Biochemist: The target is a Ner winged helix-turn-helix DNA-binding domain-containing protein from Neisseriaceae: MHPEMIKAALRMAGYTLADVAREHQVGESSVRLALRRPSVSGERAIACVMKKPLHELWPDRWTTDGKRIRPRWAHLYKE

The starting binder is an antibody Fv, numbered sequentially along its heavy chain (HC) and light chain (LC): VH: QVQLVQSGAEVKKPGASVKVSCKASGYTFTNYNMHWVRQAPGQGLEWMGYIYPKDGITKYNEKFRGKATMTSDTSASTAYMELSSLRSDDTAVYYCARLEPGKTGLAYWGQGTTVTVSS VL: DIVMTQSPSTLSASVGDRVTITCKASQDIFEFLAWYQQKPGKAPKLLISDDNSLQSGVPSRFSGSGSGTEFTLTISSLQPDDFATYFCQQFVGGRFTFGQGTKLEIK

Structural biologist: Every structure here is a computed model of target and binder, and every outcome is a prediction rather than a measurement.

Biochemist: With glutamate in place of LC Val92, is predicted binding tighter or looser than for our baseline, the starting design?

Structural biologist: Far looser in the prediction. LC Val92 rests against target Lys51, while the variant has no reliable placement on the target. Glutamate might seem a natural partner for lysine, but the site probably favors a nonpolar contact with the lysine's carbon chain.

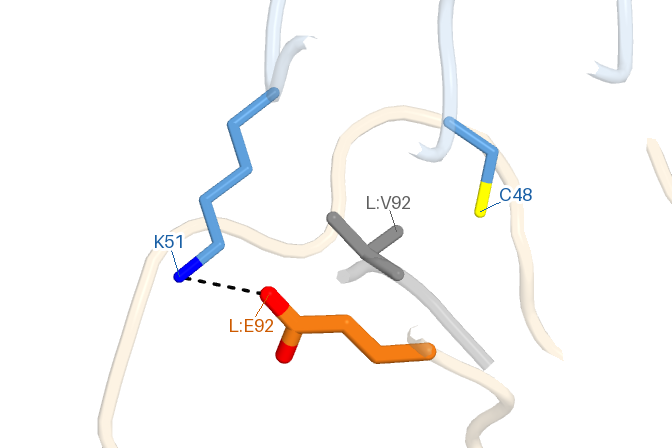
Glutamate in place of LC Val92 near target Cys48 and Lys51, with the old side chain gray, the new one orange and target residues blue. Here and below, any dashes link polar atoms that lie close in one sampled model; the discussion ignores those that don't recur across predictions.

Biochemist: Do tyrosine in place of LC Phe32 and glycine in place of LC Asp51 improve predicted binding?

Structural biologist: No, it gets worse in the model. LC Phe32 lies against target Arg44, Ala47, Cys48 and Leu54. Tyrosine keeps the Cys48 contact and hydrogen-bonds to the Arg44 backbone. Glycine gives up the salt bridge from LC Asp51 to target Arg44, and HC Pro101 loses contact with target Gln25. Either mutation could be responsible.

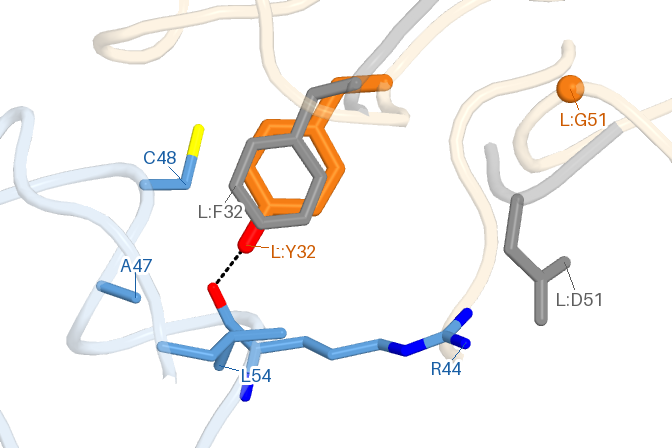
Tyrosine in place of LC Phe32 and glycine in place of LC Asp51, near target Arg44, Ala47, Cys48 and Leu54.

Biochemist: True or false: tyrosine in place of HC Asn33, with glycine in place of LC Phe91, strengthens predicted binding.

Structural biologist: False; computed binding is much weaker, and no dependable complex emerges. In the baseline, HC Asn33 hydrogen-bonds to the target Arg22 backbone and contacts target Gln25, while LC Phe91 leans on target His24. Adding one ring may crowd the interface, and removing the other may leave a gap.

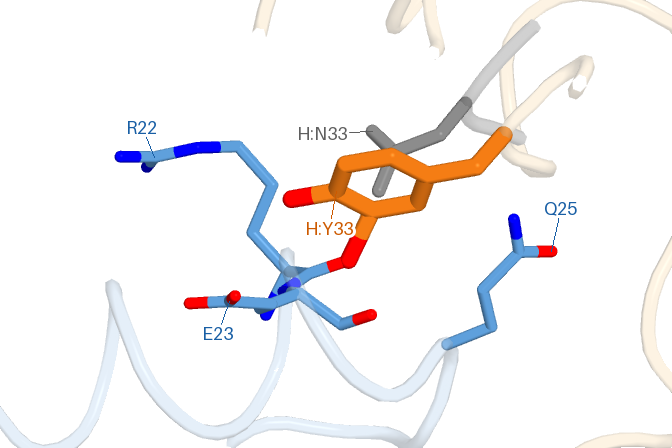
Tyrosine in place of HC Asn33, near target Arg22, Glu23 and Gln25.

Biochemist: Which way does predicted affinity move with glutamine in place of HC Ile57 and asparagine in place of LC Gly94?

Structural biologist: Sharply down, in the prediction. HC Ile57 sits against target Arg22, and LC Gly94 only grazes target Tyr15 and Glu23. The variant's position is uncertain, so lost nonpolar contact and a crowded LC loop are both just possibilities.

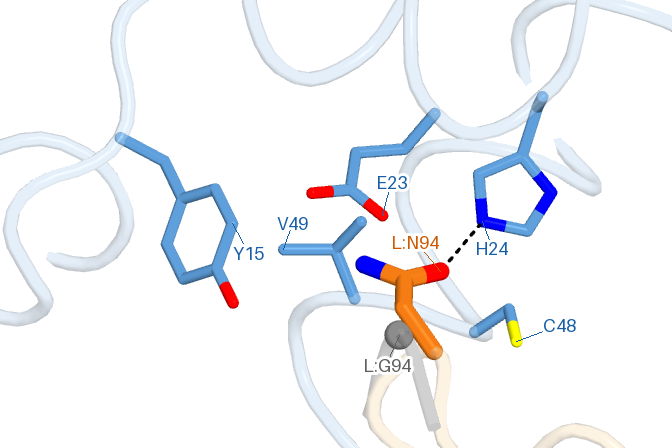
Asparagine in place of LC Gly94, near target Tyr15, Glu23 and His24.

Biochemist: Does methionine in place of LC Gly93 improve modelled binding?

Structural biologist: No, it is predicted to bind far worse. The backbone of LC Gly93 hydrogen-bonds to that of target Cys48, and the variant finds no convincing fit. Such a close approach may leave no room for a side chain.

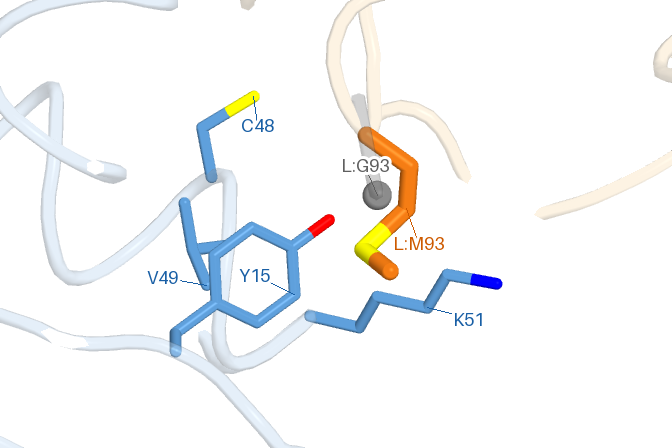
Methionine in place of LC Gly93, near target Tyr15, Cys48, Val49 and Lys51.

Biochemist: True or false: phenylalanine in place of HC Asn33, with tyrosine in place of LC Phe91, strengthens predicted binding.

Structural biologist: False; expected binding weakens greatly. The model cannot place this variant reliably, so the fate of the old contacts with target Arg22, His24 and Gln25 is unknown. A ring at HC position 33 is again a suspect, though the added LC hydroxyl could also interfere.

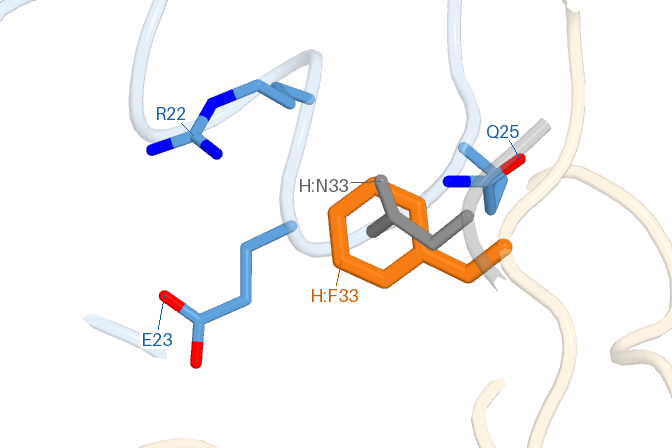
Phenylalanine in place of HC Asn33, near target Arg22, Glu23 and Gln25.

Biochemist: Is the variant with valine in place of HC Asn33 expected to bind more tightly or more loosely?

Structural biologist: More tightly in the prediction, and it becomes the baseline. Valine gives up the hydrogen bond to the target Arg22 backbone but nestles against target Arg22 and Gln25, keeping its own backbone bond to Gln25. HC Tyr50 gains a hydrogen bond to target Glu23, and HC Gly102 a backbone bond to target Gln25. A compact nonpolar side chain seems to help the neighboring loops settle.

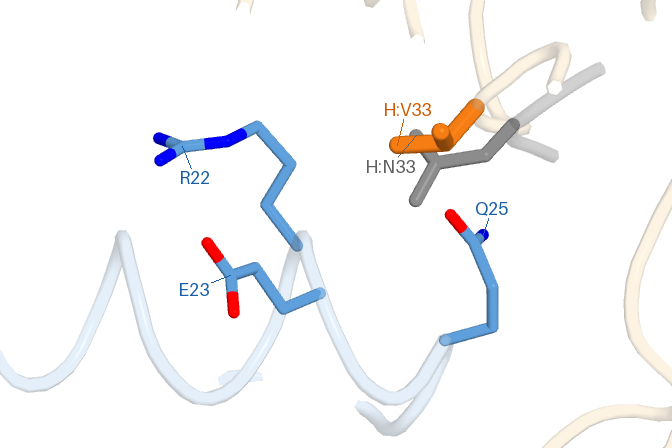
Valine in place of HC Asn33, near target Arg22, Glu23 and Gln25.

Biochemist: Do aspartate in place of HC Ile57 and glutamine in place of LC Phe32 raise predicted affinity?

Structural biologist: No, predicted affinity falls steeply, with no trustworthy arrangement of the complex. HC Ile57 contacts target Arg22, and LC Phe32 contacts target Arg44 and Cys48. Both mutations remove nonpolar surface, which may matter even beside arginines, but their effects cannot be separated.

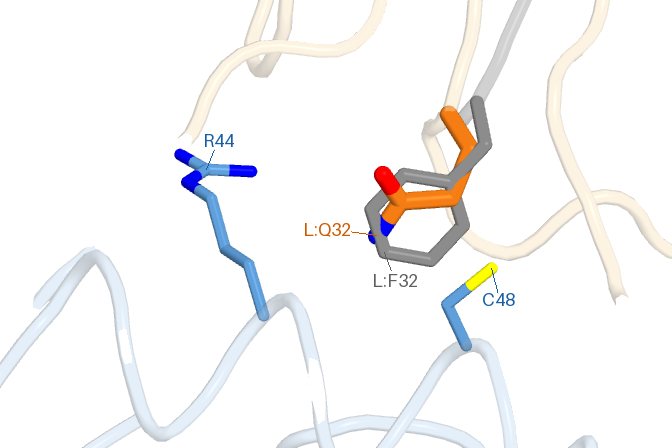
Glutamine in place of LC Phe32, near target Arg44 and Cys48.

Biochemist: True or false: isoleucine in place of LC Gly93 strengthens modelled binding.

Structural biologist: False; it is predicted to be far weaker. As with methionine, no clear binding position emerges. A branched side chain plausibly obstructs the backbone hydrogen bond that glycine makes with target Cys48.

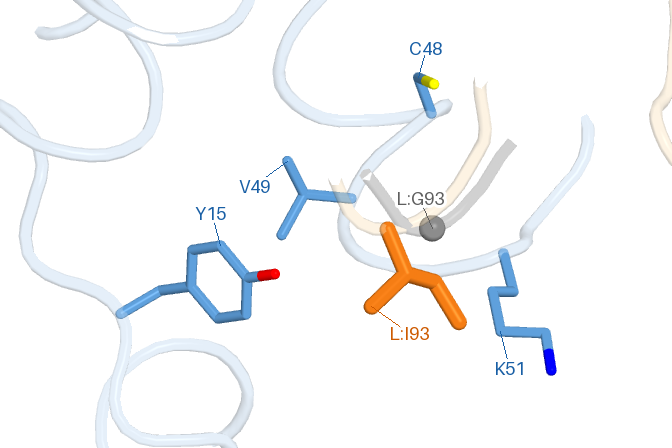
Isoleucine in place of LC Gly93, near target Tyr15, Cys48, Val49 and Lys51.

Biochemist: Does leucine in place of LC Glu31 tighten or loosen predicted binding?

Structural biologist: Neither; it is expected to bind about as well, so glutamate stays. A salt bridge with target Arg44 gives way to contact with target Gly66, apparently an even trade.

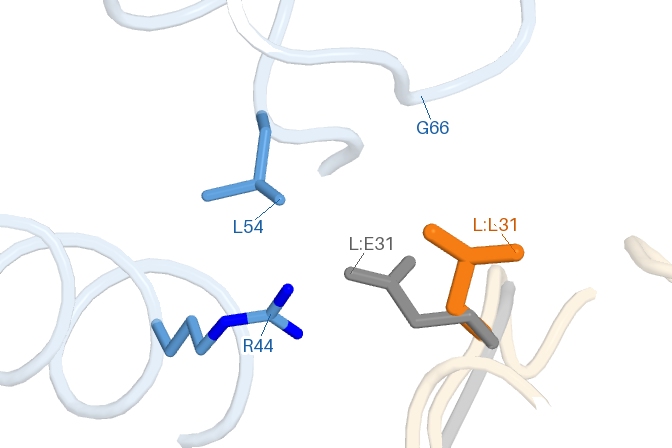
Leucine in place of LC Glu31, near target Arg44, Leu54 and Gly66.

Biochemist: Does histidine in place of HC Lys103 help computed binding?

Structural biologist: No, it is predicted to bind worse. Both residues merely brush target His24, and LC Phe32 even gains contact with target Ala47. The contacts do not explain this loss.

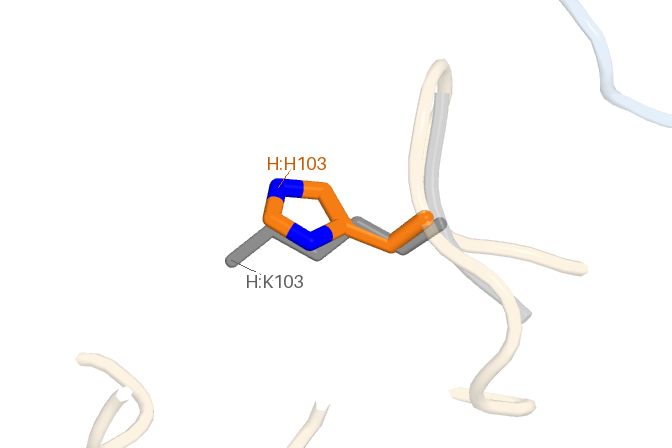
Histidine in place of HC Lys103, with no target residue close enough to show.

Biochemist: True or false: glycine in place of LC Asn52 strengthens predicted binding.

Structural biologist: False; computed binding is essentially unchanged, and asparagine stays. Neither residue touches the target consistently. A salt bridge appears between LC Asp50 and target Arg44, without evident benefit.

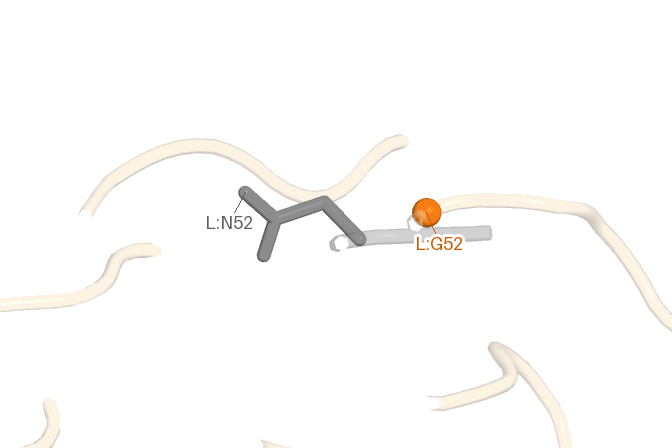
Glycine in place of LC Asn52, with no target residue near enough to draw.

Biochemist: With arginine in place of LC Phe32, is modelled binding tighter or looser?

Structural biologist: Much looser in the model. Phenylalanine lies against target Arg44 and Cys48, whereas arginine contacts target Ala47 and Cys48. Hydrogen bonds from HC Lys59 to target Tyr15 and from HC Gly102 to target Gln25 also vanish. A positive charge beside target Arg44 may shift the whole binder.

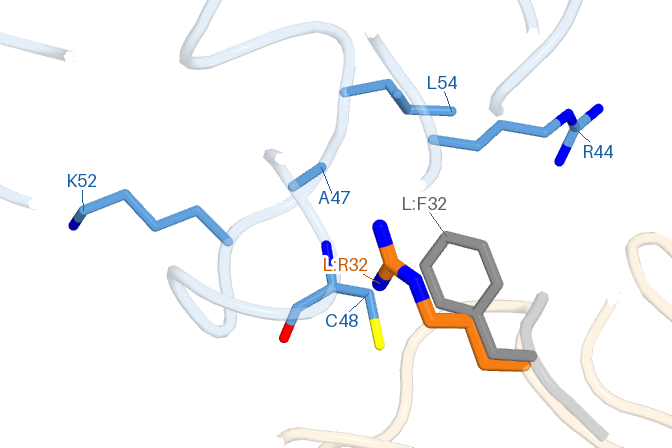
Arginine in place of LC Phe32, near target Arg44, Ala47 and Cys48.

Biochemist: Does phenylalanine in place of HC Val33 improve predicted binding?

Structural biologist: No, predicted binding is far worse. Valine's fit against target Arg22 and Gln25 gives way to an unsettled complex. Here the ring is the only mutation, which supports the idea that this site has little room.

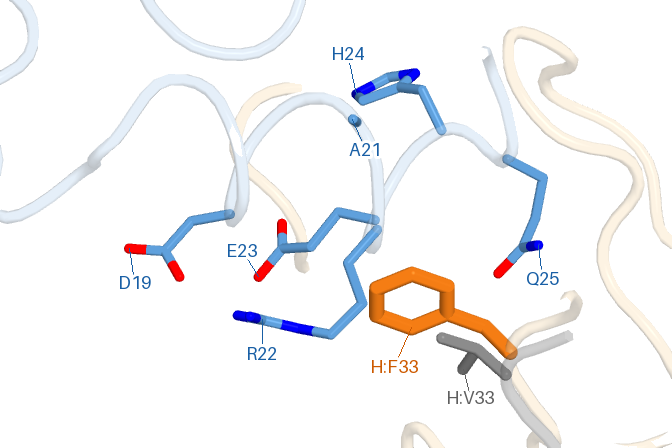
Phenylalanine in place of HC Val33, overlaid on the earlier design's pose near target Arg22, Glu23 and Gln25.

Biochemist: True or false: tyrosine in place of LC Gly93 strengthens computed binding.

Structural biologist: False; it is expected to be much weaker. Tyrosine reaches target Lys51, but the backbone hydrogen bond to target Cys48 is gone. The new contact seems a poor substitute.

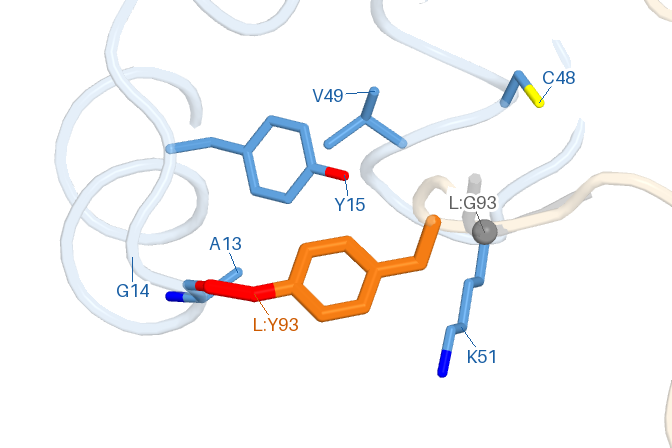
Tyrosine in place of LC Gly93, near target Tyr15, Cys48, Val49 and Lys51.

Biochemist: Do phenylalanine in place of HC Ile57 and tryptophan in place of LC Phe32 make predicted binding tighter or looser?

Structural biologist: Tighter, in the prediction, so both join HC Val33 in the baseline. HC Phe57 keeps the contact with target Arg22, and aromatic faces generally suit arginine's flat, charged group. LC Trp32 covers target Ala47 and Leu54 as well as Arg44 and Cys48, and LC Asp50 gains a salt bridge with target Arg44. Broader rings may fill these sites better, though neither mutation can take the credit alone.

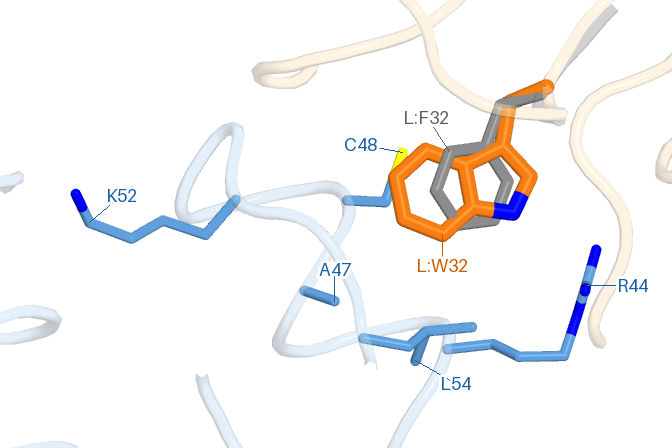
Tryptophan in place of LC Phe32, near target Arg44, Ala47, Cys48 and Leu54.

Biochemist: Does tyrosine in place of LC Glu31 raise expected affinity?

Structural biologist: Yes, predicted affinity goes up, and tyrosine enters the baseline. It gives up glutamate's salt bridge with target Arg44, but lies against target Pro53, Leu54 and Gly66 and hydrogen-bonds to the Leu54 backbone. Target Arg44 keeps an acidic partner, switching from LC Asp50 to LC Asp51. Leucine reaches only target Gly66, so tyrosine's wider contact and hydrogen bond probably make the difference.

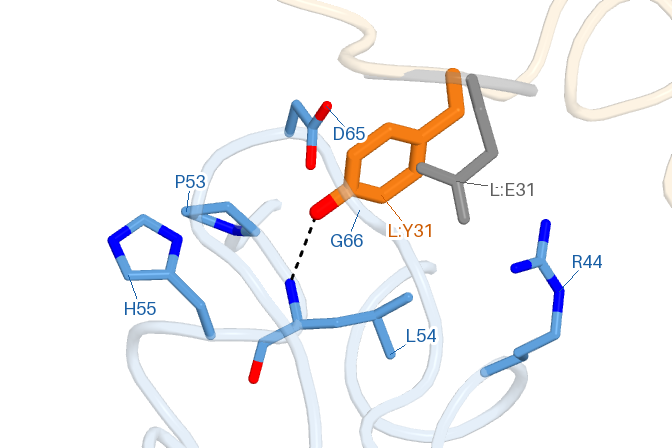
Tyrosine in place of LC Glu31, near target Arg44, Pro53, Leu54 and Gly66.

Biochemist: True or false: threonine in place of LC Gly93 strengthens predicted binding.

Structural biologist: False; modelled binding is far weaker. Threonine loses the backbone bond to target Cys48 and makes no lasting contact. HC Lys59 also loses target Tyr15, LC Val92 loses target Lys51, and target Arg44 switches back to LC Asp50. Even a modest side chain appears to disturb this close fit.

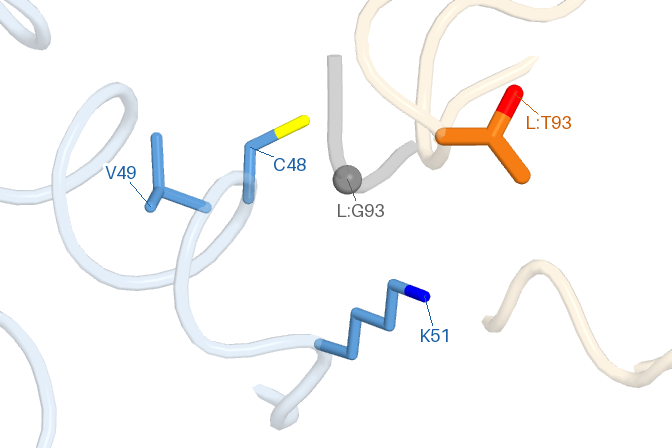
Threonine in place of LC Gly93, near target Cys48, Val49 and Lys51.

Biochemist: Which design comes out best overall?

Structural biologist: The one with valine in place of HC Asn33, phenylalanine in place of HC Ile57, tyrosine in place of LC Glu31 and tryptophan in place of LC Phe32. Its interface is modelled with confidence, and it is predicted to bind far better than the starting design.

Its sequence is: VH: QVQLVQSGAEVKKPGASVKVSCKASGYTFTNYVMHWVRQAPGQGLEWMGYIYPKDGFTKYNEKFRGKATMTSDTSASTAYMELSSLRSDDTAVYYCARLEPGKTGLAYWGQGTTVTVSS VL: DIVMTQSPSTLSASVGDRVTITCKASQDIFYWLAWYQQKPGKAPKLLISDDNSLQSGVPSRFSGSGSGTEFTLTISSLQPDDFATYFCQQFVGGRFTFGQGTKLEIK

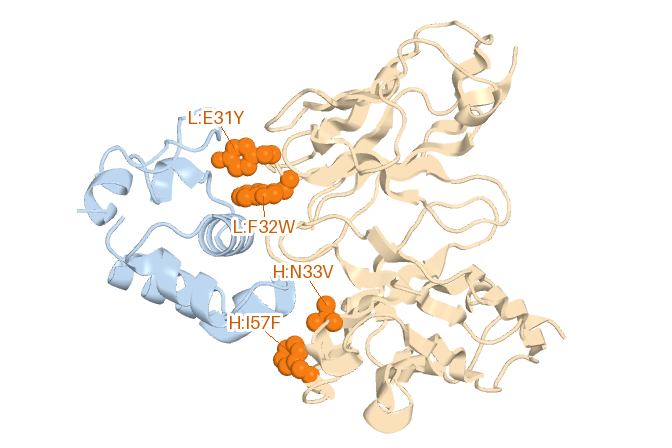
The whole final complex, with the target pale blue, the binder pale orange and side chains that differ from the start as orange spheres.

Biochemist: What does this target want from a binder?

Structural biologist: Along target Arg22 to Gln25, the predictions favor a compact nonpolar valine at HC position 33, with the rings of HC Tyr52 and Phe57 against target Arg22. HC Tyr50 and Lys59 provide polar partners for target Glu23, LC Phe91 rests on target Glu23 and His24, and HC Gly102 bonds to the backbone of target His24 and Gln25.

Around target Arg44 to Leu54, they favor aromatic LC residues: Phe30 against target Lys51 to Pro53, Tyr31 reaching the target Leu54 backbone, and Trp32 over target Ala47 and Cys48. The support for LC Trp32 and HC Phe57 comes only as a pair. They also favor valine at LC position 92, an acidic partner for target Arg44, and especially glycine at LC position 93 for its backbone bond to target Cys48.

They argue against a ring at HC position 33, arginine at LC position 32, glutamate at LC position 92 and every replacement tried for LC Gly93. Less certainly, since the mutations come in pairs, they disfavor polar side chains at HC position 57 and glutamine at LC position 32.